Mutational analysis of a minibinder designed against a ChsH2 rubredoxin-like zinc ribbon domain

The target is a ChsH2 rubredoxin-like zinc ribbon domain-containing protein from a Nitrososphaerota archaeon.

Target sequence: MKEFLDFLRKGKFRVPTCNNCNAKIWPPSNICKECFSREIRMSKLDPEGQLIEFSESFIDKNKNLGLVEISGIRVIGIINDGNVNQGSIVKLSKCGLDINNSPYYEFTPT

Starting binder sequence: DKELKKAAKNFLKQMKKLLKGEDPKEYLKNIRDLKKEAKKYPKKIREEAKRLLRIARLFLALIEQEGSPDLIRERIEDVEEIIKNN

All structures and outcomes here are computed predictions, and none reflects a measured affinity.

The first mutant, L58A/A61Y/L62P in the binder's third helix, is inferior by the score to the starting design, which remains the parent. Neither docks reliably in the model, so contacts cannot explain the difference, although proline generally disrupts a helix.

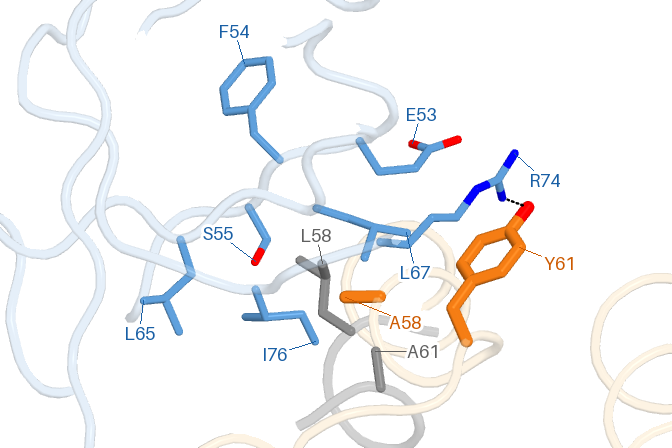
L58A and A61Y near target Leu65 and Ile76, with old side chains gray, new ones orange and target residues blue. These views use one predicted model apiece and draw its polar contacts as dashes; the text goes by what most predictions agree on, which may be fewer bonds.

With R51K/R54K/G67I, the modelled interface improves, and this mutant becomes the parent. A defined binding mode emerges: in the third helix, Lys51 lies against target Phe58 and Lys54 against target Glu53. In the following loop, Ile67 meets target Ile76, Pro103 and Tyr105. It plausibly supplies nonpolar surface that glycine lacks, but the gain cannot be assigned to one mutation.

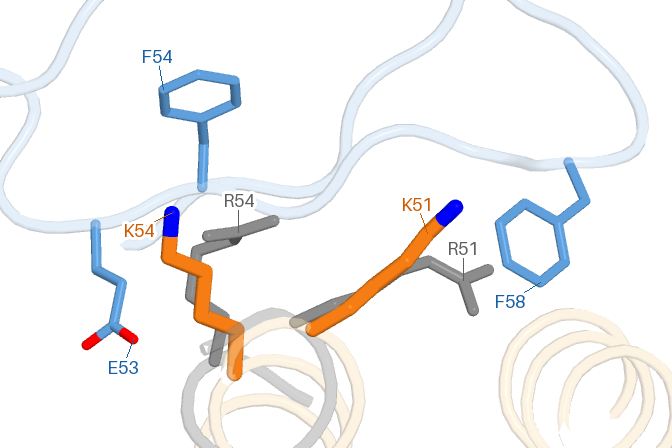
R54K and R51K beside target Glu53, Phe54 and Phe58.

L58F/L62F/R75M is predicted to be strongly deleterious. In the parent, binder Leu58 and Leu62 cover target Leu65 and Ile76, with Leu58 also reaching target Phe54 and Ser55. Binder Arg75, in the fourth helix, rests on target Leu65. The mutant has no dependable placement, perhaps because aromatic rings crowd a surface that accommodates leucine.

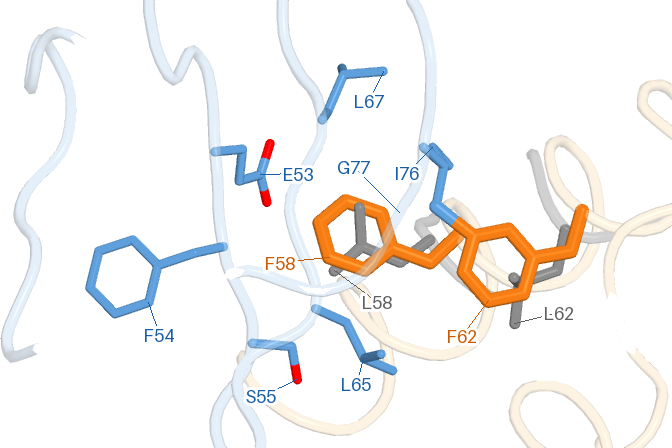
L58F and L62F near target Phe54, Leu65 and Ile76.

The modelled interface deteriorates with I67F/R75K/I82V, and docking is again uncertain. The mutations enlarge the loop residue facing target Ile76, Pro103 and Tyr105, shorten the side chain on target Leu65, and trim the fourth-helix isoleucine touching target Phe58. Any of these could disturb the fit.

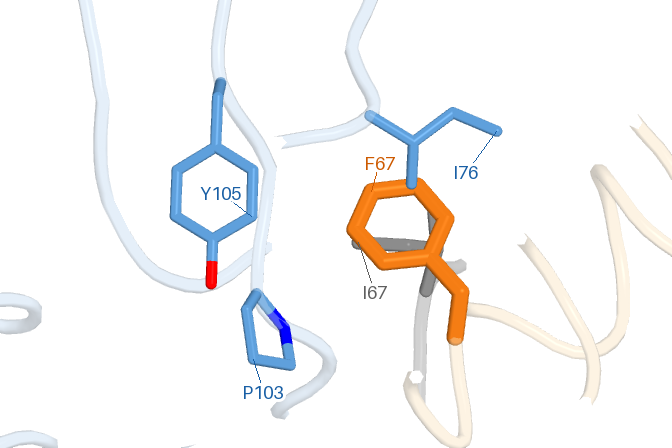
I67F beside target Ile76, Pro103 and Tyr105.

L58W/S68I/D78V is far inferior by the score and yields no credible complex. In the parent's loop, Ser68 hydrogen-bonds to target Asp98, while Asp78 in the fourth helix bonds to the backbone of target Phe58. Isoleucine and valine side chains cannot make these bonds, and tryptophan may be too large to replace binder Leu58.

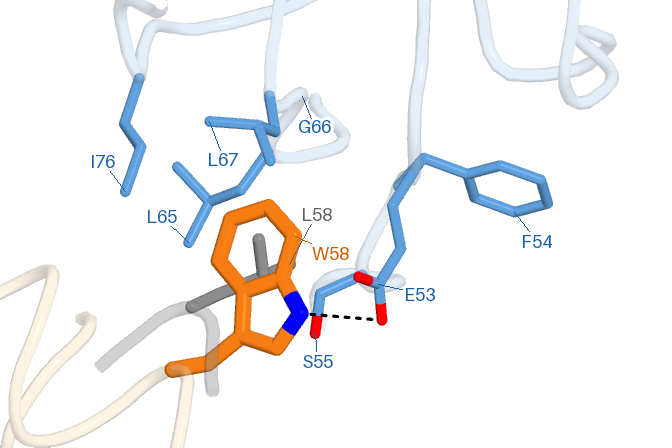
L58W near target Phe54, Ser55, Leu65 and Ile76.

R57Q/L71A/E77D also causes a large deterioration of the modelled interface, leaving the binder's position unresolved. In the parent, Arg57 forms a salt bridge with target Glu53, while Leu71 and Glu77 contact target Ile78 and Ile59, respectively. Losing the positive charge and shortening the other side chains could each contribute.

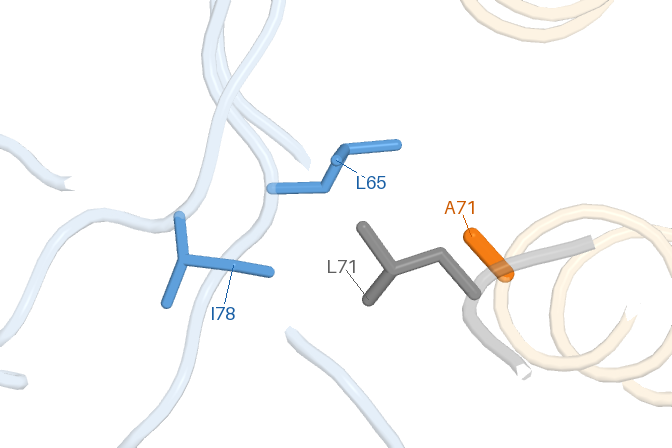
L71A beside target Leu65 and Ile78.

The single mutation E74D, in the fourth helix, is predicted to be highly deleterious. Binder Glu74 only grazes target Ser57, Ile59 and Lys63, yet the aspartate mutant cannot be placed with confidence. Such marginal contacts do not explain so large an effect.

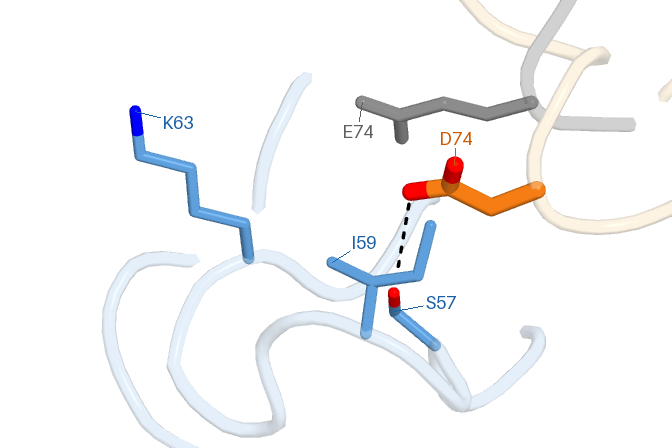
E74D near target Ser57, Ile59 and Lys63.

R75S is superior by the score and is carried forward. Binder Arg75 lies against target Leu65, whereas serine only brushes it. That contact therefore seems dispensable, and removing a long, charged side chain from beside a hydrophobic residue may let the helix settle more comfortably.

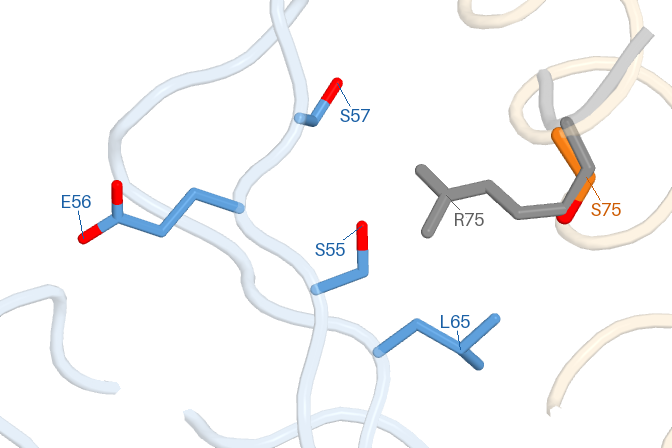
R75S near target Ser55, Ser57 and Leu65.

For Q14A/D23P/E66N, the modelled interface deteriorates sharply and no clear docking remains. Binder Gln14, in the first helix, and Asp23, in the loop after it, have no persistent target contacts, and Glu66 merely skims target Ser102 and Pro103. The contacts offer little explanation, though an effect on the binder's fold is possible.

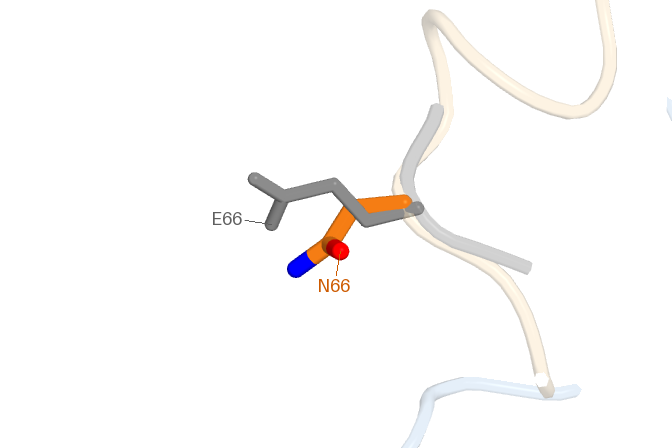
E66N, with no target residue close enough to be drawn.

D78E alone is far inferior to the parent by the score. Binder Asp78 both touches target Phe58 and hydrogen-bonds to its backbone, while the glutamate mutant lacks a reliable binding mode. Because the charge is unchanged, the likely problem is reach: an extra methylene could displace the carboxylate from its backbone partner.

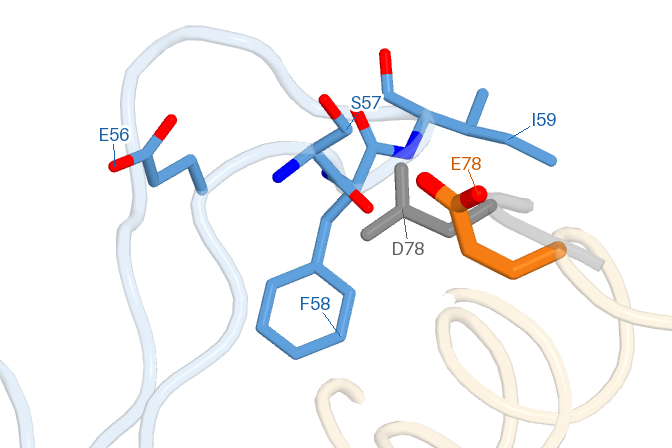
D78E beside target Ser57, Phe58 and Ile59.

K35E, in the second helix, is predicted to be deleterious. Neither side chain engages the target consistently, but the salt bridge between binder Arg57 and target Glu53 disappears. The charge reversal may act indirectly, by altering the electrostatics or conformation of the binder.

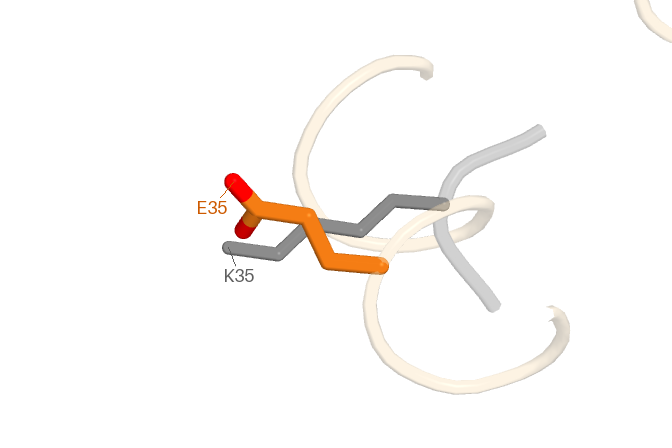
K35E, with no target residue within drawing range.

With I67W, the modelled interface deteriorates severely. Binder Ile67 sits against target Ile76 and Tyr105 in the current parent, and its replacement leaves docking uncertain. Together with the earlier mutant carrying phenylalanine here, this suggests that the site suits a branched aliphatic side chain better than an aromatic ring.

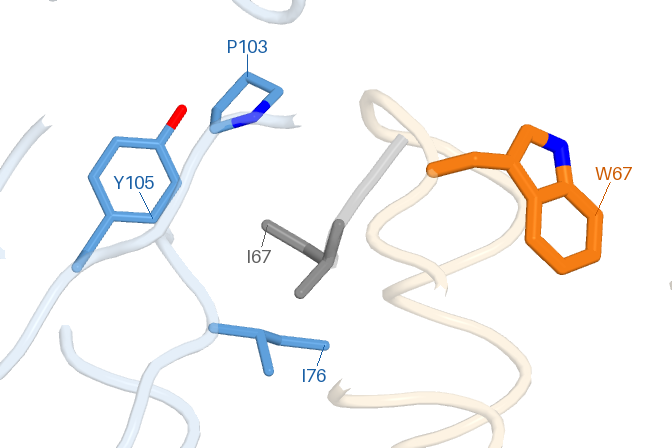
I67W beside target Ile76, Pro103 and Tyr105.

K54R/I55L/E74P is markedly inferior by the score, although the binder stays docked. Binder residue 54 still contacts target Glu53, residue 55 still grazes target Ser55, and Pro74 lightly touches target Ser57 and Lys63. Binder Leu71 and Glu77 gain packing on target Lys63 and Ile59, respectively, but binder Asp70 comes close to the like-charged target Asp98. That repulsion, or helix strain from proline, may outweigh the gains.

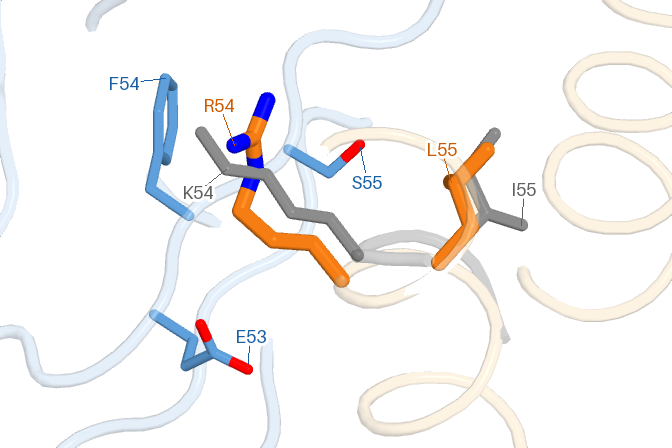
K54R and I55L near target Glu53, Phe54 and Ser55.

R73E/E77Q/E81V, all in the fourth helix, is predicted to be beneficial and becomes the parent. The contacts change little: binder residue 73 has no steady partner, residue 77 skims target Ile59, and residue 81 rests on target Phe58. Neutral glutamine and nonpolar valine may suit these hydrophobic neighbours better than glutamates, but their individual effects are unresolved.

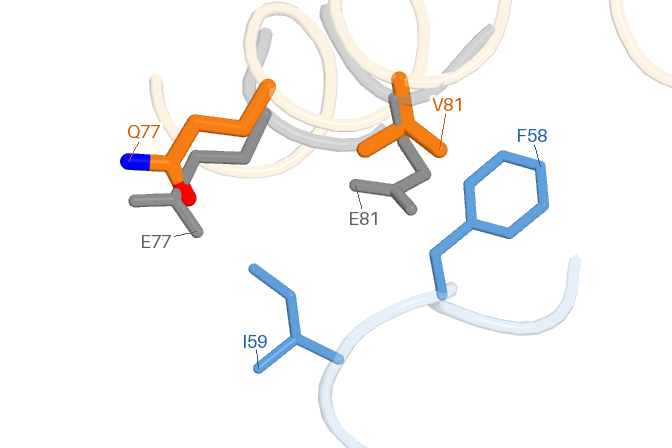
E81V and E77Q beside target Phe58 and Ile59.

L62F on its own is far inferior by the score. Binder Leu62 fits against target Leu65 and Ile76, whereas phenylalanine gives no convincing complex. This isolates a mutation previously seen only in combination and supports the inference that the site has little room for a ring.

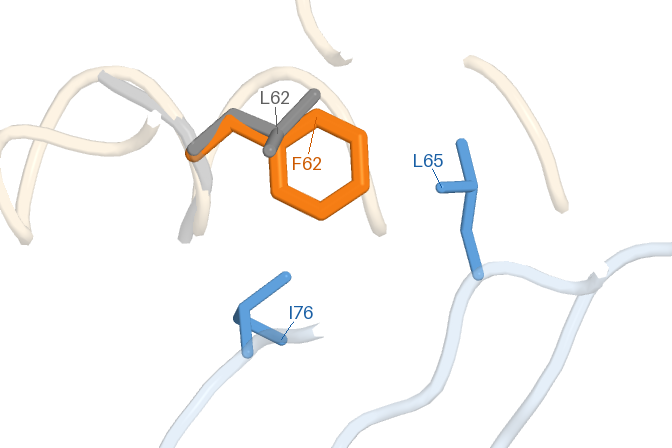
L62F beside target Leu65 and Ile76.

The modelled interface improves with E74T, which is retained. Binder Glu74 makes only glancing contact with target Ser57 and Lys63, whereas threonine packs against that lysine. Binder Leu71 also gains contact with target Lys63, binder Ser68 forms a backbone-to-backbone hydrogen bond with target Pro103, and binder Asp78 bonds to target Ser57. Binder Leu58 loses contact with target Phe54. Shortening alone is an unlikely explanation, given the aspartate result; a small, neutral, branched side chain may allow the binder to reseat.

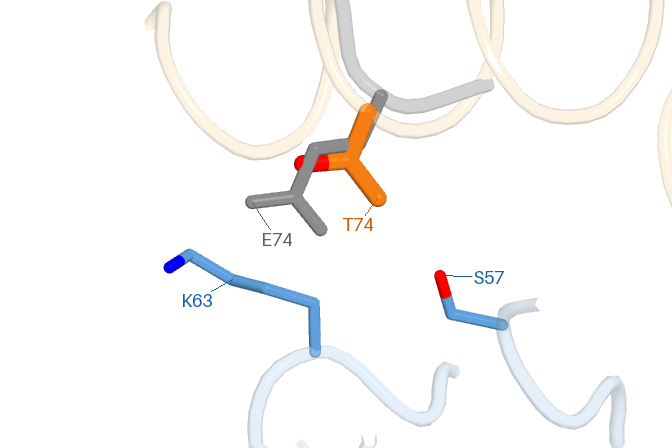
E74T near target Ser57 and Lys63.

This mutant is the best design overall, combining R51K, R54K, G67I, R73E, E74T, R75S, E77Q and E81V. It is far superior to the starting design by the score, and its interface is predicted with confidence.

Final binder sequence: DKELKKAAKNFLKQMKKLLKGEDPKEYLKNIRDLKKEAKKYPKKIREEAKKLLKIARLFLALIEQEISPDLIETSIQDVEVIIKNN

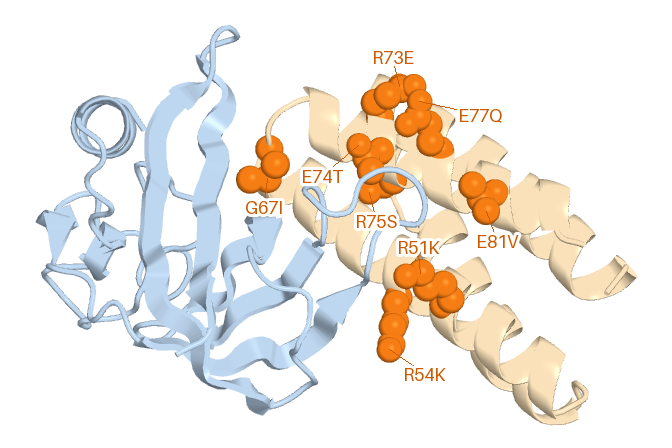
The final complex, with the target pale blue, the binder pale orange and side chains that differ from the start as orange spheres.

The predictions favor a binder that covers the target's hydrophobic strand residues with moderately sized aliphatic side chains. Binder Leu58, Ala61, Leu62 and Ile67 surround target Ile76, with the leucines also covering target Leu65 and the isoleucine reaching target Pro103 and Tyr105. Binder Leu71 meets target Ile78 and, with a small neutral Thr74, target Lys63. Nonpolar Val81 and Ile82 on the binder cover target Phe58, neutral Gln77 contacts target Ile59, and serine is preferred to arginine at binder position 75.

The polar contacts in the favored model begin with binder Asp78, whose short carboxylate side chain bonds to target Ser57 and the backbone of target Phe58 and Ile59. Binder Arg57 pairs with target Glu53, which binder Lys54 also touches, and binder Lys51 bonds to target Ser55 and the Glu56 backbone. Binder Gln65 bonds to target Trp26 and the backbone of target Arg74 and Ile76, while binder Ser68 engages target Asp98 and Pro103.

The predictions disfavor aromatic residues at binder positions 62 and 67, glutamate at 78 or 35, and aspartate at 74. On the weaker evidence of combined mutations, they also argue against aromatics at binder position 58, prolines within the contacting helices, and acidic residues close to target Asp98.